Side-chain requirements of a minibinder against a Hungatella PTS subunit IIB

The site on subunit IIB of the Hungatella lactose/cellobiose-specific PTS transporter poses a mixed chemical problem. Nonpolar helix and loop side chains lie among small polar residues, with an aspartate and a lysine nearby, so a binder must cover greasy surface while accommodating both charges.

Target sequence: MRILCVCGTGQGSSLILKMSVQDILKRKGYQADLEHTDASCACSDRCDFIITSKEIADSITNPRARVVCITNYINKSIIEKEIDEVLTALKKEQG

Starting minibinder, 66 residues: SLPKRERFRRALAIFAEHSPIFGQVVELYRENGGRLSPDDRRIARVPLSHMPADLPDVARARRELQ

Predicted structure:
Amino acid sequence: MRILCVCGTGQGSSLILKMSVQDILKRKGYQADLEHTDASCACSDRCDFIITSKEIADSITNPRARVVCITNYINKSIIEKEIDEVLTALKKEQG
Amino acid sequence: SLPKRERFRRALAIFAEHSPIFGQVVELYRENGGRLSPDDRRIARVPLSHMPADLPDVARARRELQ
């Protein structure tokens, strides 16, 4: 499973989101191809999920990727709840 | 001299003035009773590399977060 983290606020926000999501996946025992990138690259990437902010989500058109919106880049309790669709898909795949 | 927790709190406030994303770190710090876990500190250090390092108040605050 390939997951992209995309944010547009600068200051390493995409990397921050990737690190937060990575910590959540490690705690739950899941493995995924997790990367961070900008919105333009996310539109053409062959990925299963794009985790991004609501503001950026409207600019992303990727016919094969499911776009999942988050509101927080650092609070892992909030992020975990907001990416539940991703975690459900990982649980179904990895069990 | 100020206690370690108070110096750390002041450092976070300085960073929040210079970075909207660091405001989320301040919220997390307060939610956790004035603490950041080692994992949360690791993540918080990323936005530090994007702040103006030549300002004396930012440089001082960066040392307190280390």

At the start, binder helix 1 meets target Gln11, Ser13, Ile16 and the loop from Asn72 to Asn75. Helix 2 lies mainly along the target helix bearing Ile16, Met19 and Asp23. All structures, and all effects on binding, are computed rather than measured. Each mutant is made from the best design so far, the incumbent, and compared with it.

(1) In the P20R+I43K mutant, the binder's predicted hold on the target is essentially unchanged. Binder Ile43, in helix 2, rests against target Ile16, Met19 and Ser20. Lysine gives up Ile16 and approaches the like-charged target Lys76, but reaches Ile74, hydrogen-bonds to Ser20 and takes over the Asp23 salt bridge from binder Arg42. The pose shifts, and gains and losses may cancel. Binder position 20 has no lasting contact either way, and the incumbent stays.

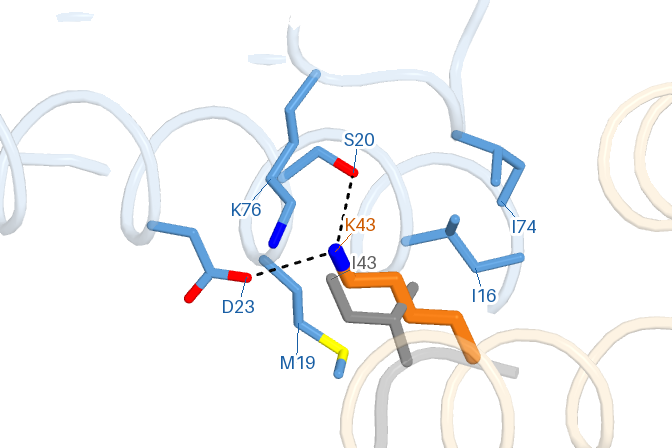
I43K is shown with the old side chain gray, the new one orange, and target Ile16, Met19, Ser20, Asp23, Ile74 and Lys76 blue. Dashes in these pictures mark polar contacts in a single prediction; some don't hold up in repeat predictions, and the text doesn't count them.

(2) Once R42Y is introduced, the modelled interaction weakens. Binder Arg42, in helix 2, lies against target Met19 and pairs with Asp23. Tyrosine offers bulk without positive charge, which may explain why this mutant cannot be placed reliably.

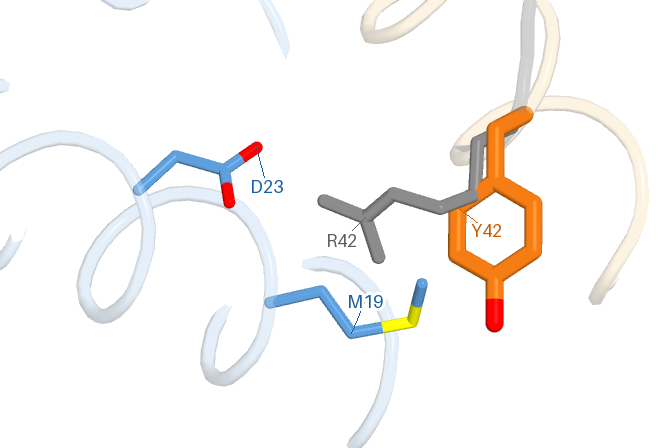
R42Y is shown with target Met19 and Asp23.

(3) Given V25I, the binder will likely bind no differently. Both side chains touch target Ile74 from helix 1, so the extra carbon appears tolerated but unrewarded. Valine is retained.

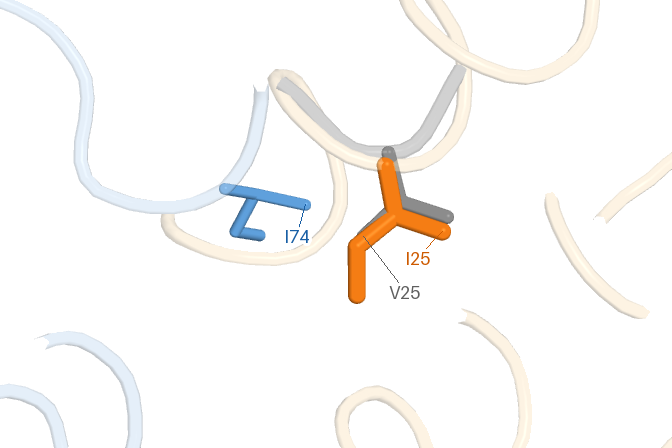
V25I is shown with target Ile74.

(4) In the Q24N+I43T mutant, the predicted hold is weaker, and the binding geometry is uncertain. Binder Gln24 ordinarily touches target Asn72 and hydrogen-bonds to the Tyr73 backbone. Asparagine may fall short of that backbone, while threonine offers less nonpolar surface to target Ile16 and Met19. Either could be responsible.

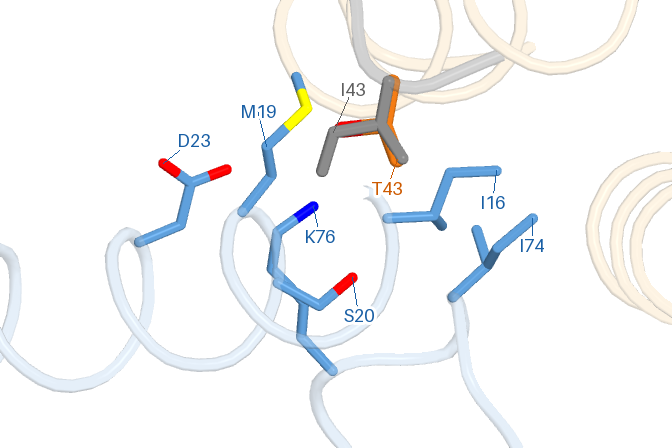
I43T is shown with target residues including Ile16, Met19 and Ser20.

(5) With S19Q introduced, the computed interaction persists much as before. Helix 1 loses the hydrogen bond from Ser19 to target Gln11, and binder Ile21 leaves target Ser13. Neither contact seems essential here, and the incumbent stands.

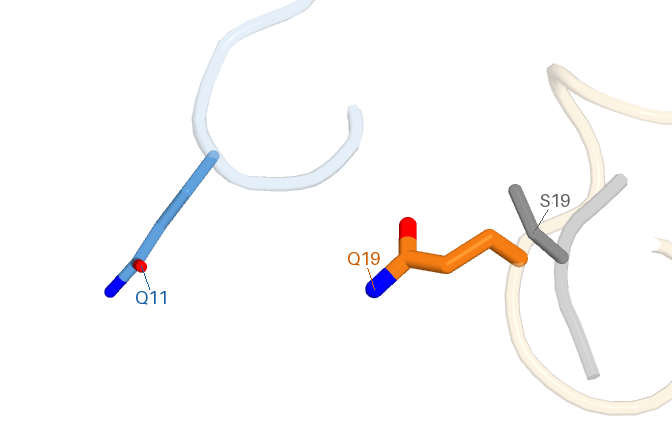
S19Q is shown with target Gln11.

(6) If given P3M+P47L, the binder is expected to bind far better. Binder Leu47 contacts target Ile16, as proline did, and binder His50 gains contact with target Gly12. Leucine plausibly fits this nonpolar surface better and regularizes helix 2 by restoring a backbone NH. Binder position 3 stays off the interface, although its contribution is not separated. Both substitutions enter the incumbent.

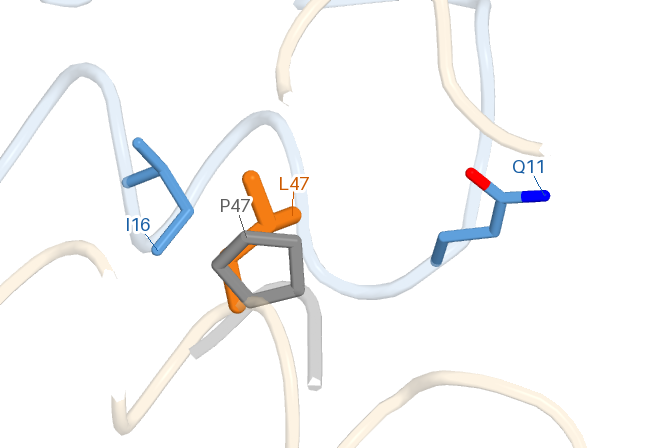
P47L is shown with target Gln11 and Ile16.

(7) In the H18N+E27T mutant, the modelled hold is weaker. His18 and Glu27, in binder helix 1, only graze target Gln11 and Asn72, respectively, and their replacements make no persistent contact. Such marginal contacts explain the loss poorly.

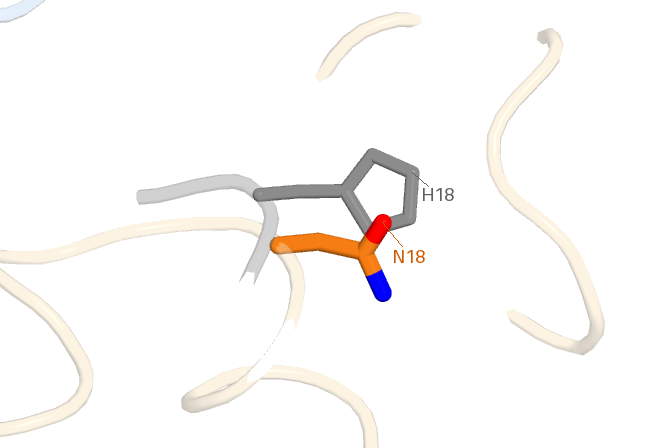
H18N is shown with no target residue close enough to draw.

(8) Once E27N+I43S is introduced, the predicted interaction weakens greatly, and no dependable bound arrangement emerges. Small, polar serine probably cannot cover target Ile16 and Met19 as binder Ile43 does. This agrees with the threonine mutant, but both carry a second substitution.

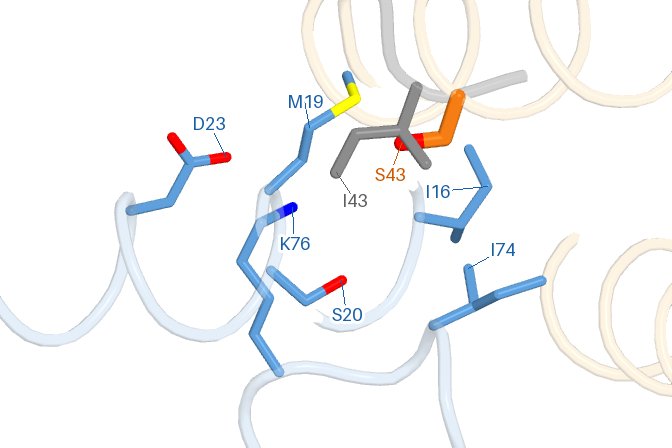
I43S is shown with target residues including Ile16 and Met19.

(9) Given E27Q+R42Q, the binder is expected to bind far worse. Its position on the target becomes uncertain. Glutamine at binder position 42 removes the positive charge facing target Asp23, as tyrosine did, though neutralizing binder Glu27 may also contribute.

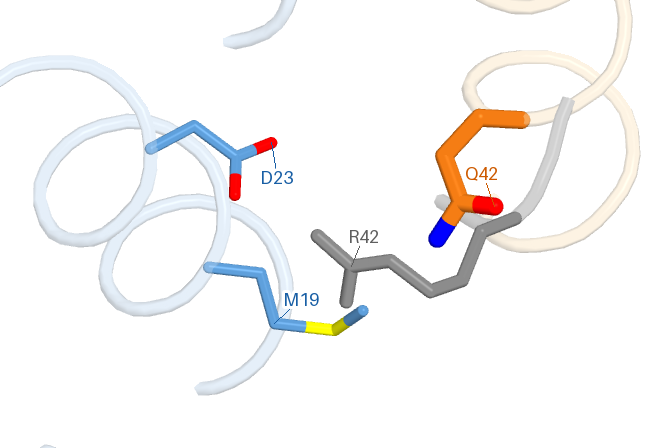
R42Q is overlaid on the earlier design's pose beside target Met19 and Asp23.

(10) In the S19F+I21R mutant, the computed hold is far weaker, with no trustworthy placement. Binder Ile21 nestles against target Ser13, Tyr73 and Ile74, where arginine would probably bury an unpaired charge. Phenylalanine at binder position 19 may add crowding. It also forfeits the hydrogen bond to target Gln11, but S19Q suggests that this alone costs little.

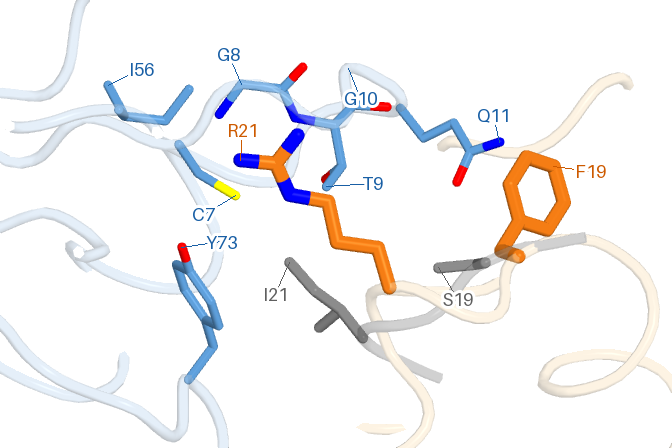
S19F+I21R is overlaid on the earlier design's pose near target Thr9, Gln11 and Tyr73.

(11) Once P20K+D39S+H50F+D57N is introduced, the modelled interaction strengthens greatly. In helix 2, Phe50 lies against target Gly12 and Leu15, where histidine met Gln11 and Gly12. A flat nonpolar ring plausibly suits the exposed glycine backbone and neighboring leucine. Binder Ser39 removes a negative charge near target Asp23 and hydrogen-bonds to Lys76. Binder Lys20 brushes target Tyr73, while binder Asn57 has no lasting partner. Binder Arg10, Ile14 and Glu17 also engage target Thr9. All four substitutions are carried forward, with credit shared.

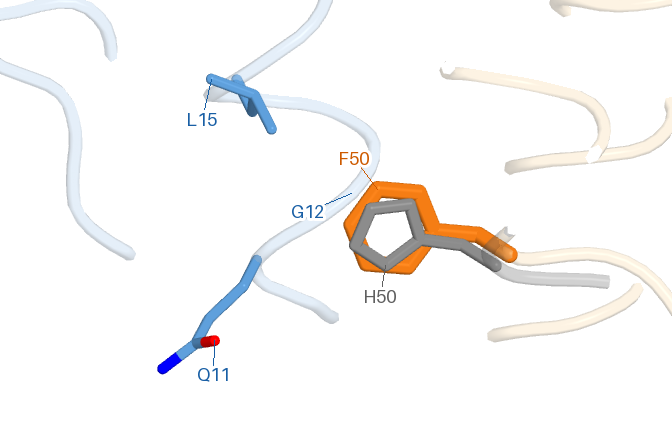
H50F is shown with target Gln11, Gly12 and Leu15.

(12) If given K20P+F50H, the binder is predicted to bind far worse. Restored binder His50 touches target Gly12 but misses Leu15, binder Pro20 does not reach target Tyr73, and the new contacts with target Thr9 disappear. D39S+D57N therefore cannot sustain the gain alone. The contacts point to Phe50 more than Lys20, but the two revert together.

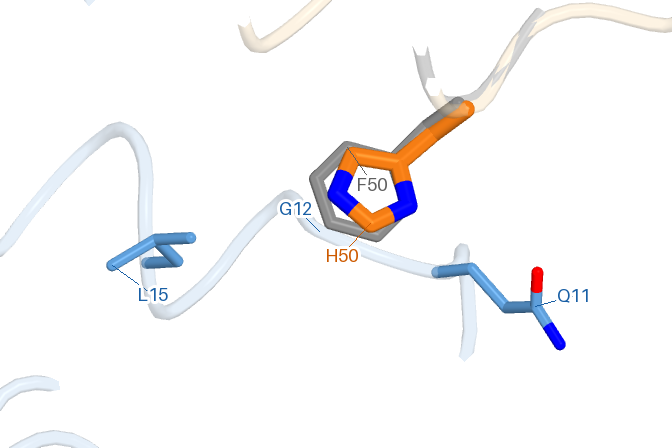
F50H is shown with target Gln11, Gly12 and Leu15.

(13) In the R10W+I21E+Q24V+L47R mutant, the predicted hold is far weaker, and the complex is poorly defined. Charges replace binder Ile21 and Leu47, which cover nonpolar target Ile74 and Ile16, respectively. Valine cannot reproduce the hydrogen bonds from binder Gln24 to the target backbone at Thr71 and Tyr73, and tryptophan replaces the arginine bonded to the target Thr9 backbone. Any of these changes could contribute.

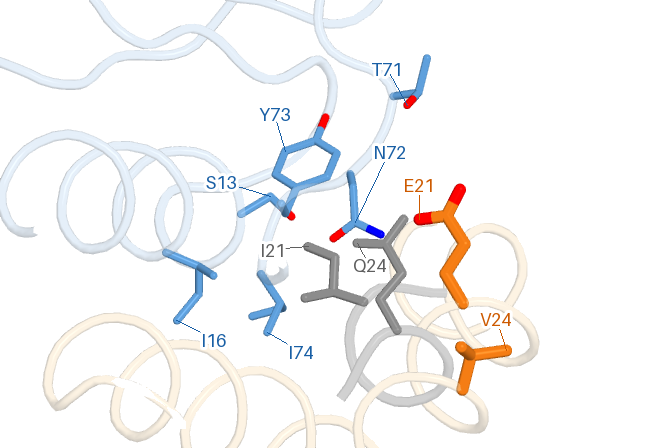
I21E+Q24V is overlaid on the earlier design's pose near target Ser13, Ile16 and Thr71 to Ile74.

(14) With E6R introduced, the computed interaction is about the same. Neither residue at this helix 1 position engages the target steadily, which may be why charge reversal is tolerated. The substitution is not kept.

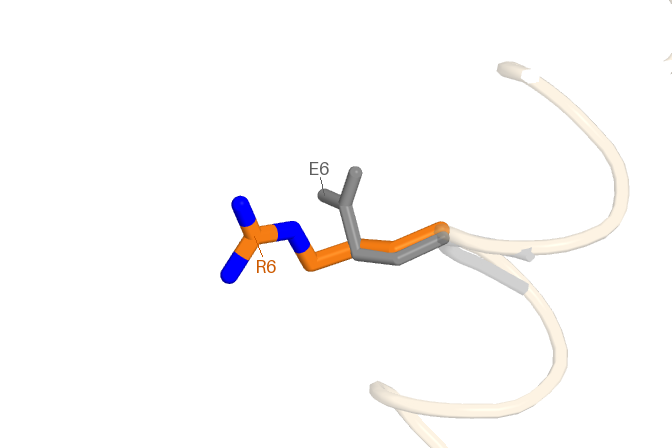
E6R is shown with no target residue close enough to draw.

(15) Given P52R, the binder is expected to bind better. Neither residue makes a persistent target contact. Elsewhere, binder Leu28 gains contact with target Ile74, while binder His18 leaves target Gly12. The effect seems indirect, perhaps arising from removal of a proline in helix 2. This mutant becomes the incumbent.

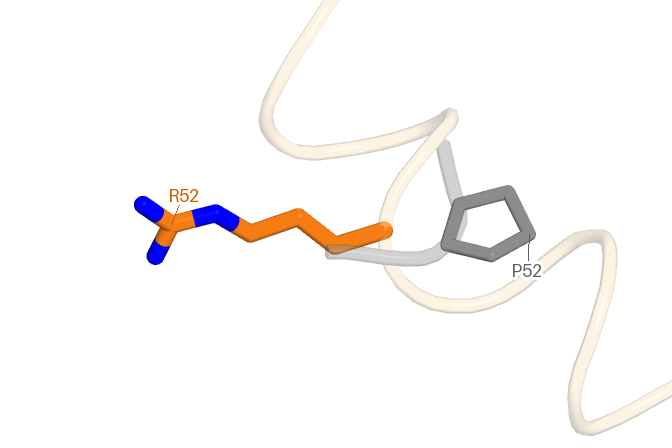
P52R is shown with no target residue close enough to draw.

(16) In the I14S+E17R+E31F+F50S mutant, the modelled hold is weaker. Binder Ser14 loses the packing against target Thr9, and binder Arg17 and Phe31 lose the hydrogen bonds to target Ser13 and Asn75, respectively. Binder Ser50 leaves target Leu15 and only skims Gly12. New contacts from binder His18 and Val46 apparently fail to compensate, and no single cause is isolated.

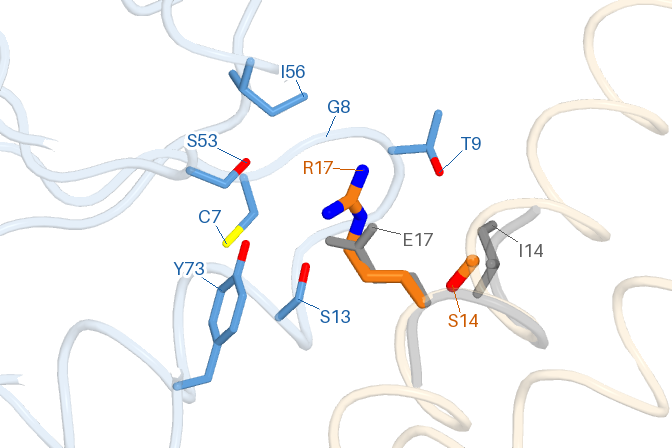
I14S+E17R is shown with target residues including Thr9 and Ser13.

(17) Once R42K is introduced, the predicted interaction persists nearly unaltered. Binder Lys42 still lies against target Met19 but forms no salt bridge with Asp23. Alongside the tyrosine and glutamine mutants, this suggests that a long, positive side chain matters more than the specific ion pair. Arginine is retained.

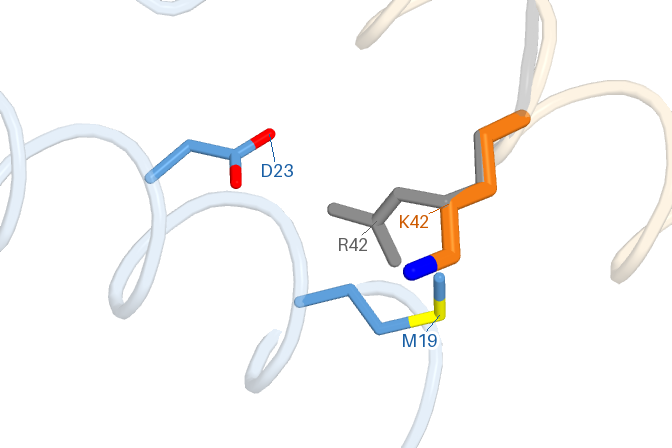
R42K is shown with target Met19 and Asp23.

The best design is mutant 15, which carries P3M+P20K+D39S+P47L+H50F+P52R+D57N. It is predicted to bind far better than the starting design, through a confidently modelled interface.

Final sequence: SLMKRERFRRALAIFAEHSKIFGQVVELYRENGGRLSPSDRRIARVLLSFMRADLPNVARARRELQ

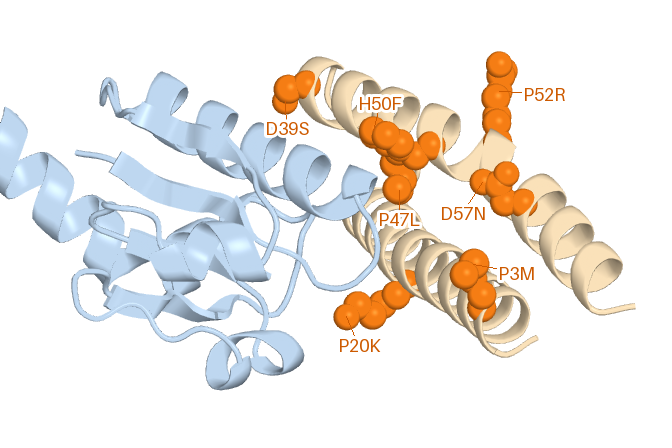
The final complex is shown with the target pale blue, the binder pale orange, and side chains that differ from the start as orange spheres.

The predictions favor nonpolar coverage of the target helix by binder helix 2: Ile43 and Val46 over target Ile16 and Met19, Leu47 over Ile16, and Phe50 over Gly12 and Leu15. Near target Asp23, they favor arginine or lysine at binder position 42 and possibly a neutral residue at 39, while binder Ser39 and Asp40 engage target Lys76. Replacing helix 2 prolines at positions 47 and 52 also accompanies predicted gains.

On helix 1, the favored design sets aliphatic Ile21, Val25 and Leu28 against target Ile74, with Gln24 long enough to hydrogen-bond to the loop backbone. Binder Ile14, Glu17 and Glu31 add contacts to target Thr9, Ser13 and Asn75, respectively. The predictions disfavor charge at binder position 21, shorter side chains at 24, loss of positive charge at 42, and small polar residues at 43 or 50, although most of these preferences are inferred from mutants with several substitutions.